# Side-chain changes in a minibinder against a Bacteroidota thioredoxin-like protein

The target is a thioredoxin-like fold domain-containing protein from Bacteroidota.

Target sequence: MKSISSYLLLVLILVINTKGFSQQKTQVKWLTVEQMDKLYTKNPKKILWKVYSKDCHYCHDFEEKVLKIPAIATYINQNYYPVLLDAFDASPVTFAGHTYESKDKMNPMATHLLKGTIKFPTLVFVDEQLKMLNFLQGYYEAPNIEMVLHYFGDNAYKTVSWNDFQTNFAKKK

Starting binder sequence: SRREKARALLDEYREKYGKDEKLYETLLALIDQPDFENTESEHYQRFVLYLSFFAAAQGVDLSDAAEEIRERLA

Here is the predicted structure of the unmutated complex.
């Protein structure tokens, strides 16, 4: 008969293994603007803004079919601060000590990211120095999103053209 | 210096768009950081981001605001 100590060790190993299985449900860990600002202050990273609306079917499909792909979600979580904005949440937003009021029933932060166009979803890429890198509107398939995420997240954009990156990325796949 | 240009720009914004004491204090604190003169620093880039969104709230296009602010601080 194994000792009580041996049983406790086996139970601990089993518990650890079952927790490993739960990590397979990886999804993007969306932040609020306030959460992102606090994290950025301590450790600057690229920011990935996503502007959506609740009634947008393409937004739901994009989240479920593209952004919940484990490789994509894991890469976003590791390389970006992902920030989610509901375009039609008209609540005032306080950012950097300034309270931004809604205009036209729009989210105060989202209005400026949409560049005057109401099209969802919108992705905005911002570097570690808070420089805007890219602005994508509409639904994009997973291979295209993965390429763009790596182009900026791997810093390839600093030394490689988009066309060359696409060519090399396709060969690697 | 870039600090001097940033303070002047902030004074222009304050005069043109009015006071927001918390925002103004935050932006001044960023300007005063030792690394603000380096355009790659987080404090320089945060200054650009915060002031760009403030300008955008006043009706300026966000990308145009960010570009203009960087040019003024060059």
């Amino acid at each position: 008969m194994k000792s009580i100590s041996s049983y406790l060790l086996l139970v601990l190993i089993l518990v650890i293994n079952t927790k490993g299985f739960s990590q397979q449900k990886t999804q993007v860990k969306w932040l609020t603007v306030e959460q992102m600002d606090k994290l950025y202050t301590k450790n600057p990273k690229k920011i990935l803004w996503k502007v959506y609306s609740k009634d947008c079917h393409y937004c739901h499909d994009f989240e479920e079919k593209v952004l919940k792909i484990p490789a994509i979600a894991t890469y976003i979580n590791q390389n970006y601060y992902p920030v989610l904005l509901d375009a039609f949440d008209a609540s005032p937003v306080t950012f950097a000590g300034h309270t931004y009021e809604s205009k036209d029933k729009m989210n105060p932060m989202a209005t400026h990211l949409l560049k005057g166009t109401i099209k969802f979803p919108t992705l905005v890429f911002v570097d570690e120095q808070l420089k805007m890198l890219n602005f994508l509107q509409g639904y994009y398939e997973a291979p295209n999103i993965e390429m763009v995420l790596h182009y900026f997240g791997d810093n390839a954009y600093k030394t490689v053209s988009w066309n060359d990156f696409q060519t090399n990325f396709a060969k690697k796949k | 210096s870039r600090r001097e240009k940033a303070r002047a720009l902030l004074d222009e914004y304050r005069e043109k768009y009015g006071k927001d004491e918390k925002l103004y204090e935050t932006l001044l604190a960023l300007i005063d950081q030792p690394d603000f003169e380096n355009t790659e620093s987080e404090h320089y880039q945060r200054f650009v981001l915060y002031l760009s969104f403030f300008a955008a709230a006043q009706g300026v296009d966000l990308s145009d605001a960010a570009e203009e602010i960087r040019e003024r601080l060059a």

All structures and outcomes here are in silico predictions, with binding judged by a model's score rather than measured.

## 1. F to Q at position 54

Changing F to Q at position 54, in the binder's third helix, is predicted to be deleterious. In the parent sequence, F54 rests against target H98 and makes a backbone hydrogen bond to target Y100, whereas the variant cannot be placed reliably. Glutamine offers the same backbone groups, so the missing aromatic ring is the likelier cause.

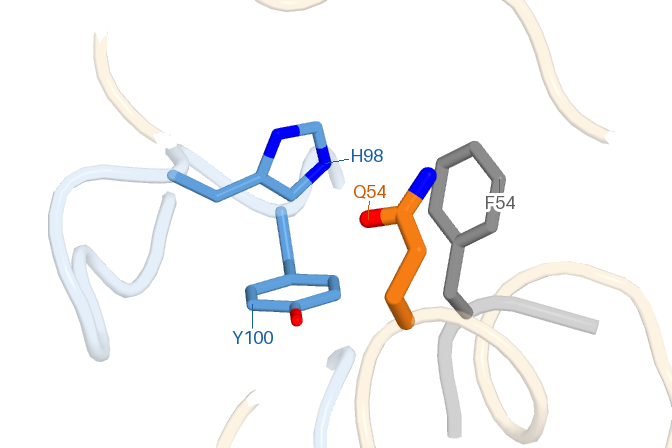
F to Q at position 54, with the old side chain in gray, the new one in orange, and target H98 and Y100 in blue. Here and below, any dashes link polar atoms that lie close in one sampled model; the text counts only contacts that most of the models share.

## 2. F to S at position 53

The variant with F to S at position 53 is expected to be a weaker binder. F53 lies against target M109, and with serine the model finds no convincing binding mode. A small hydroxyl side chain probably cannot replace the nonpolar surface that a ring offers methionine.

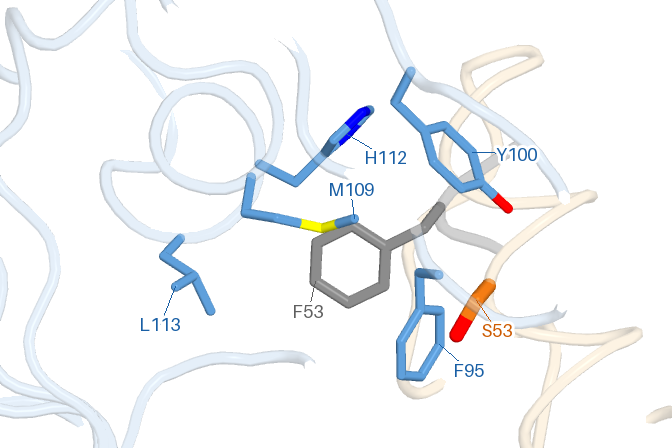
F to S at position 53, with target F95, Y100, M109, H112 and L113.

## 3. L to F at position 49

L to F at position 49, also in helix 3, is predicted to be neutral. Leucine touches target F95 and L130, and phenylalanine keeps both while reaching target M36, D37 and Y40. The site appears to have room for a ring, but extra contacts need not bring an advantage. The parent sequence keeps L49.

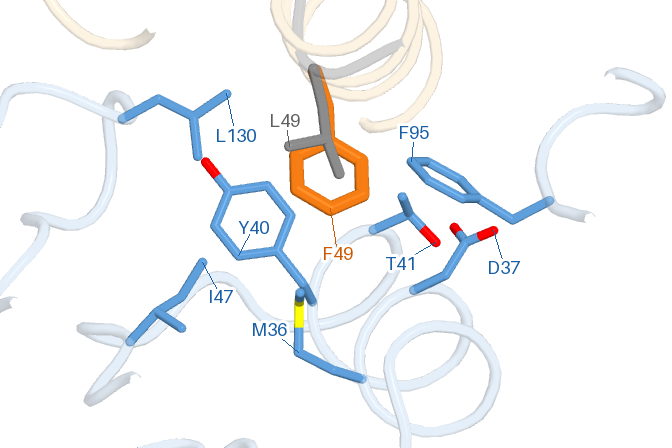
L to F at position 49, with the old binder laid onto the new pose near target M36, D37, Y40, F95 and L130.

## 4. S to L at position 63

In helix 4, S to L at position 63 comes out behind in the prediction. Serine only grazes target M132, yet the leucine variant has no dependable placement. Added bulk or a lost hydroxyl could matter, though so faint a contact does not settle the question.

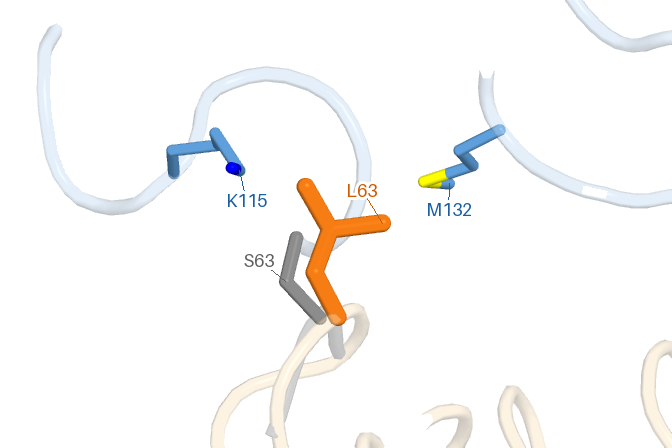
S to L at position 63, with the variant laid onto the earlier pose beside target K115 and M132.

## 5. F to R at position 53

F to R at position 53 is computed to be unfavorable. The ring that meets target M109 is gone, and the docking becomes uncertain. Since long, charged arginine and small, polar serine both fall short, this position seems to need hydrophobic character and not merely size.

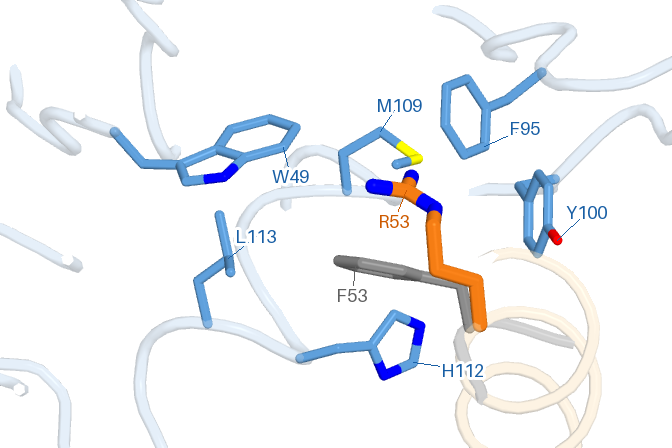
F to R at position 53, overlaid on the earlier pose with target W49, F95, Y100 and M109.

## 6. R to E at position 70

The variant carrying R to E at position 70, in helix 4, is inferior by the score. R70 has no persistent target partner in the parent sequence, but reversing its charge leaves the complex poorly defined. Longer-range electrostatics may contribute, as direct contacts offer no explanation.

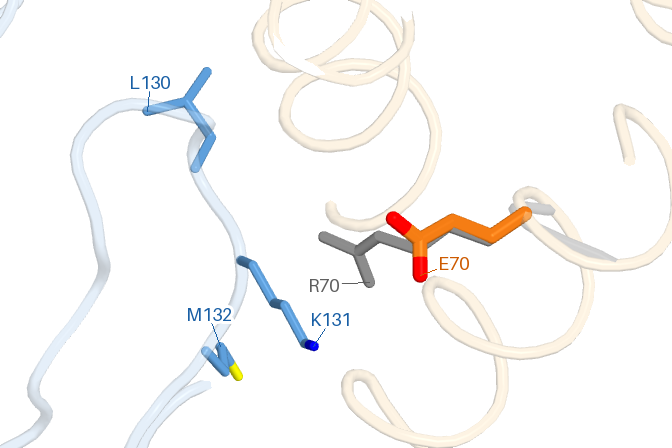
R to E at position 70, overlaid on the earlier pose with target L130, K131 and M132.

## 7. R to W at position 46

R to W at position 46 is expected to give a weaker binder. From helix 3, arginine leans on target T41 and hydrogen bonds to it, while tryptophan yields no trustworthy arrangement. A broad, rigid ring may suit this polar spot less well than a flexible chain.

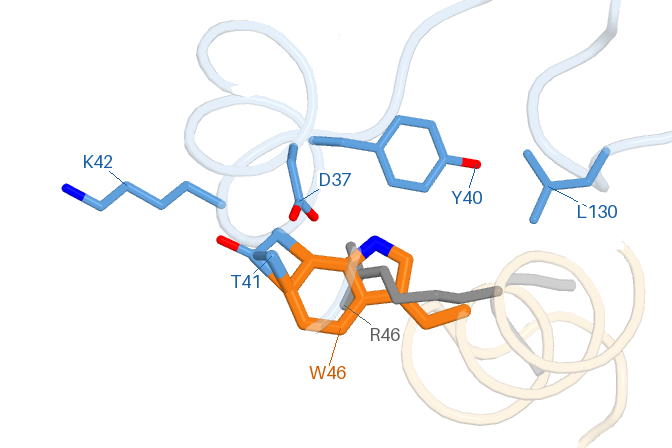
R to W at position 46, with target D37, Y40, T41, K42 and L130.

## 8. L to A at position 30

L to A at position 30, in helix 2, comes out far ahead in the prediction. Neither side chain makes lasting contact with the target, and the interface differences lie elsewhere. Binder E42 now meets target K42 and binder Q45 meets target T41, while binder R46 loses its hydrogen bond to that threonine.

A smaller side chain may let the binder's helices settle differently and present helix 3 more favorably, but this is an inference. The variant becomes the parent sequence.

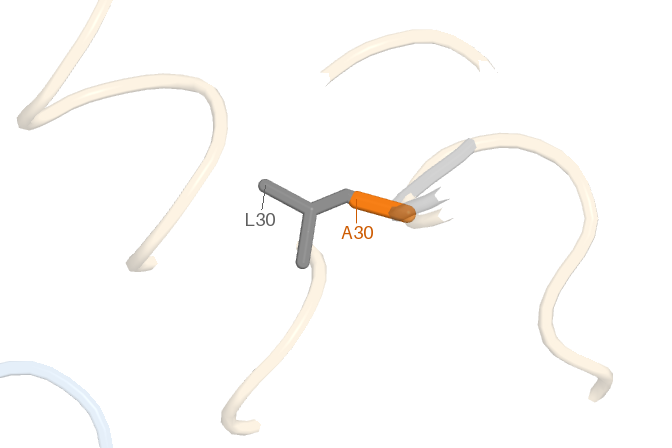
L to A at position 30, with the old binder laid onto the new pose and no target residue near enough to draw.

## 9. A to Q at position 56

A to Q at position 56, in helix 3, is predicted to be beneficial. Alanine already touches target H112, and glutamine keeps that contact while adding a backbone hydrogen bond to the same residue. Binder Y50 also gains contact with target G97.

Some interactions disappear: binder K22 leaves target G97, binder L49 leaves target F95, and binder F54 loses its backbone hydrogen bond to target Y100. The gains plausibly outweigh these losses. Q56 joins A30 in the parent sequence.

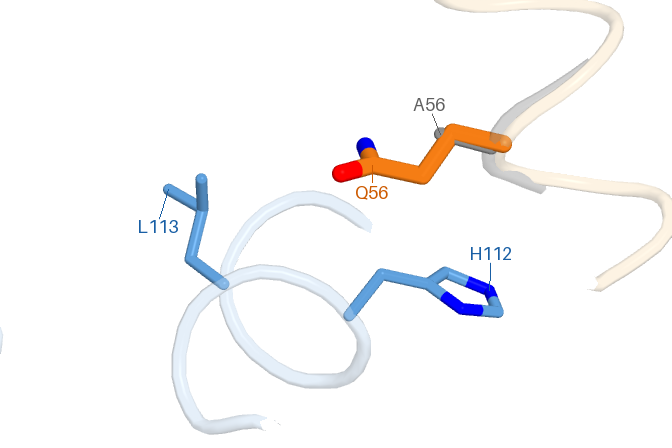
A to Q at position 56, with target H112 and L113.

## 10. L to I at position 49

L to I at position 49 is computed to be strongly unfavorable. L49 now sits against target D37, Y40 and L130, but its isomer gives no reliable complex. Isoleucine branches next to the backbone, unlike leucine and the phenylalanine tolerated earlier, so it may fit the helix or this surface poorly.

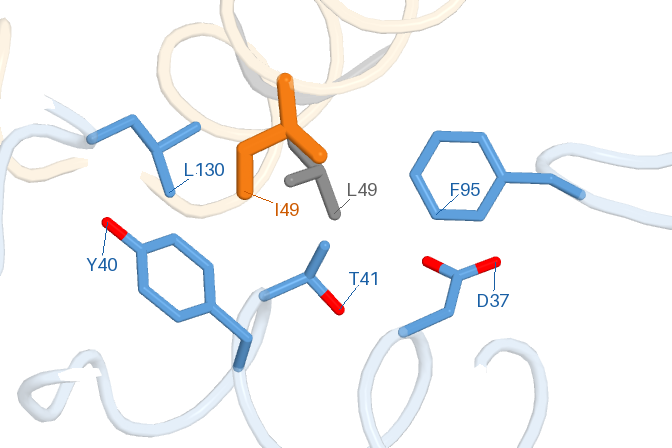
L to I at position 49, with target D37, Y40, T41, F95 and L130.

## 11. L to I at position 62

With L to I at position 62, in helix 4, the variant is inferior by the score. Both side chains only brush target L130. Elsewhere, binder L49 regains target F95 and binder Y50 loses target G97, which suggests a small shift in seating without clearly explaining the result.

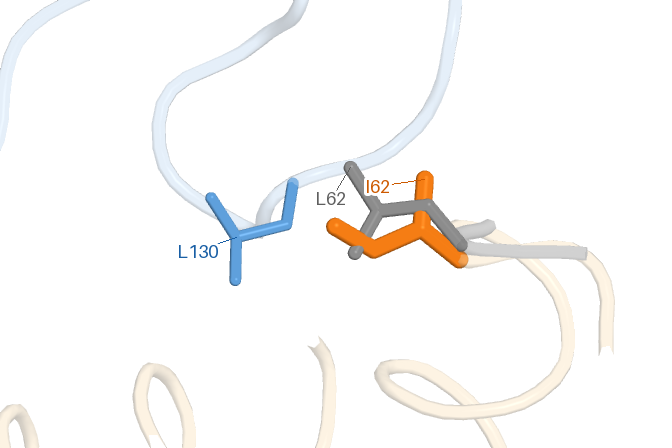
L to I at position 62, with target L130.

## 12. A to F at position 57

A to F at position 57, in helix 3, is predicted to be highly deleterious. Alanine contacts target Y100, and phenylalanine extends to target P108, M109 and H112 as well. Again binder L49 regains target F95 while binder Y50 loses target G97. Although the ring touches more residues, its bulk may keep the helix from seating as well as it does with alanine.

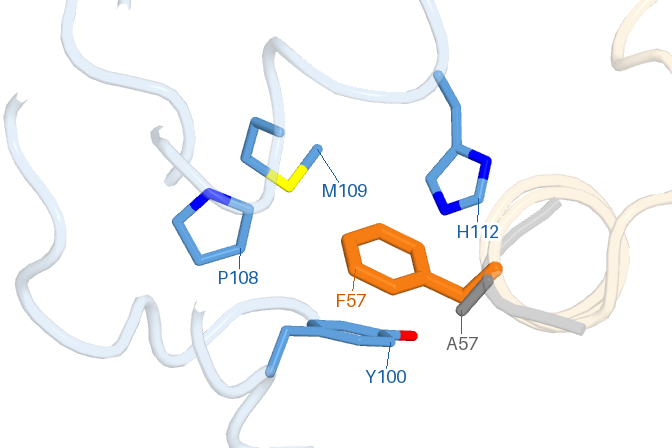
A to F at position 57, with target Y100, P108, M109 and H112.

## 13. Y to N at position 50

The variant with Y to N at position 50 is expected to be a much weaker binder. From helix 3, Y50 hydrogen bonds to target D37 and lies against target D37, A96 and G97. With asparagine, the model cannot settle on a placement. Its amide can form hydrogen bonds but probably lacks tyrosine's reach and flat surface.

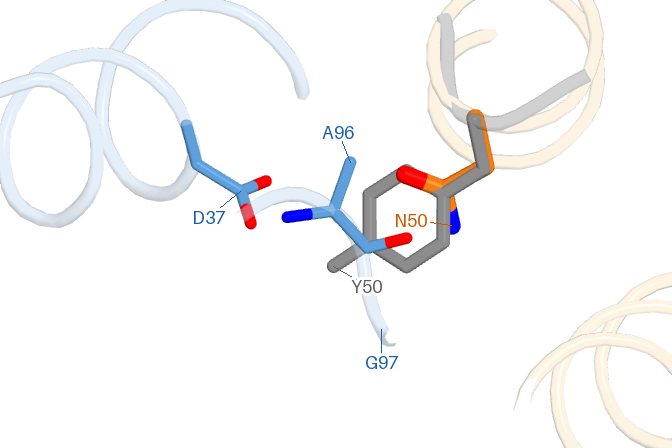
Y to N at position 50, overlaid on the earlier pose with target D37, A96 and G97.

## 14. Y to F at position 50

Y to F at position 50 comes out far behind in the prediction. Only the hydroxyl is removed, yet no credible binding mode remains. This points to the hydrogen bond with target D37 as an important interaction that the ring alone cannot replace.

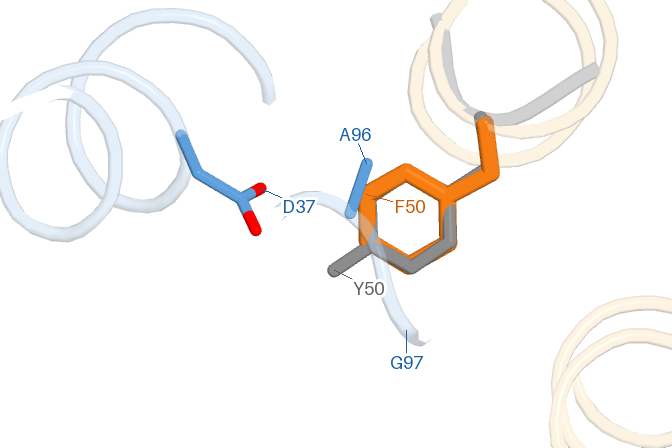
Y to F at position 50, overlaid on the earlier pose with target D37, A96 and G97.

## 15. D to L at position 61

D to L at position 61, in the loop before helix 4, is computed to be very unfavorable. D61 forms a salt bridge with target K115, and the variant's position on the target is uncertain. Leucine cannot pair with lysine's positive charge, which likely accounts for the drop.

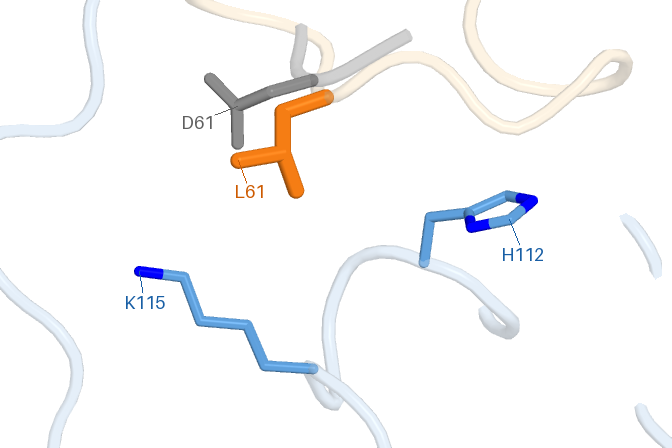
D to L at position 61, with target H112 and K115.

## 16. Y to G at position 50

Y to G at position 50 is markedly inferior by the score. The binder adopts a different pose, in which G50 just skims target W162 instead of meeting target D37, A96 and G97. Glycine removes both ring and hydroxyl and may also loosen the helix. Together, the replacements here suggest a need for a hydroxyl held at tyrosine's reach.

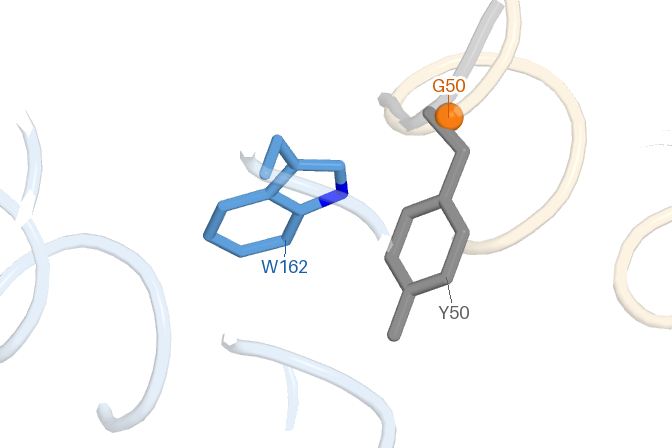
Y to G at position 50, with the old binder laid onto the new pose near target W162.

## 17. Q to N at position 45

The variant with Q to N at position 45, in helix 3, is expected to be a stronger binder. Asparagine retains glutamine's contacts with target T41 and P44 and adds a hydrogen bond to the backbone of T41. The backbone hydrogen bond between binder F54 and target Y100 also returns. The shorter side chain seems to position its amide better, and the change is kept.

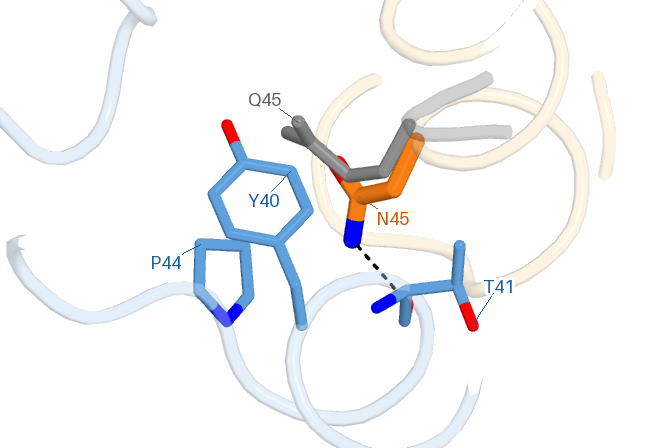
Q to N at position 45, with target Y40, T41 and P44.

## The final design and what the target favors

The best design combines L to A at position 30, A to Q at position 56 and Q to N at position 45. It comes out far ahead of the start in the prediction, with a confidently modelled interface.

Final binder sequence: SRREKARALLDEYREKYGKDEKLYETLLAAIDQPDFENTESEHYNRFVLYLSFFAQAQGVDLSDAAEEIRERLA

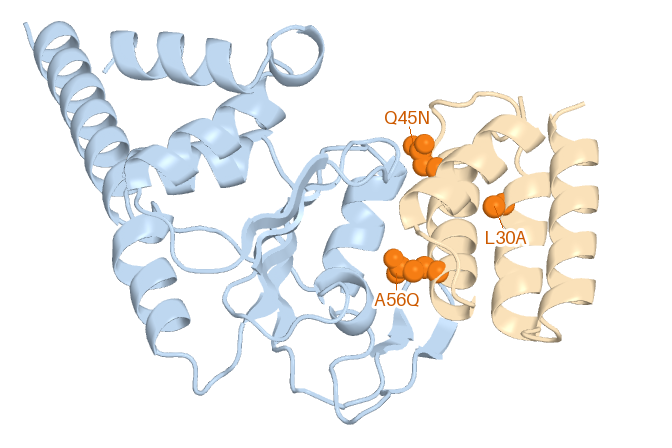
The whole final complex, with the target in pale blue, the binder in pale orange and the changed side chains as orange spheres.

The predictions favor an interface built on binder helix 3. At its center, Y50 supplies a ring and a hydroxyl for target D37, F53 covers target W49, F95 and M109, and F54 meets target H98. Binder position 49 suits leucine against target Y40 and L130, with phenylalanine tolerated in the starting design, and position 57 suits a small alanine beside target Y100.

Around this center, the predictions favor well-placed polar groups on the binder: N45 for the backbone of target T41, Q56 for target H112, and D61 for target K115. They also favor keeping binder S63, which in the final model hydrogen bonds to the backbone of target M132, and R70, which there touches target Q129. Away from the interface, alanine is preferred to leucine at binder position 30.

The changes predicted to be worth avoiding are polar replacements for F53 or F54, loss of the Y50 hydroxyl or ring, isoleucine at 49 or 62, large rings at 46 or 57, leucine at 61 or 63, and charge reversal at 70.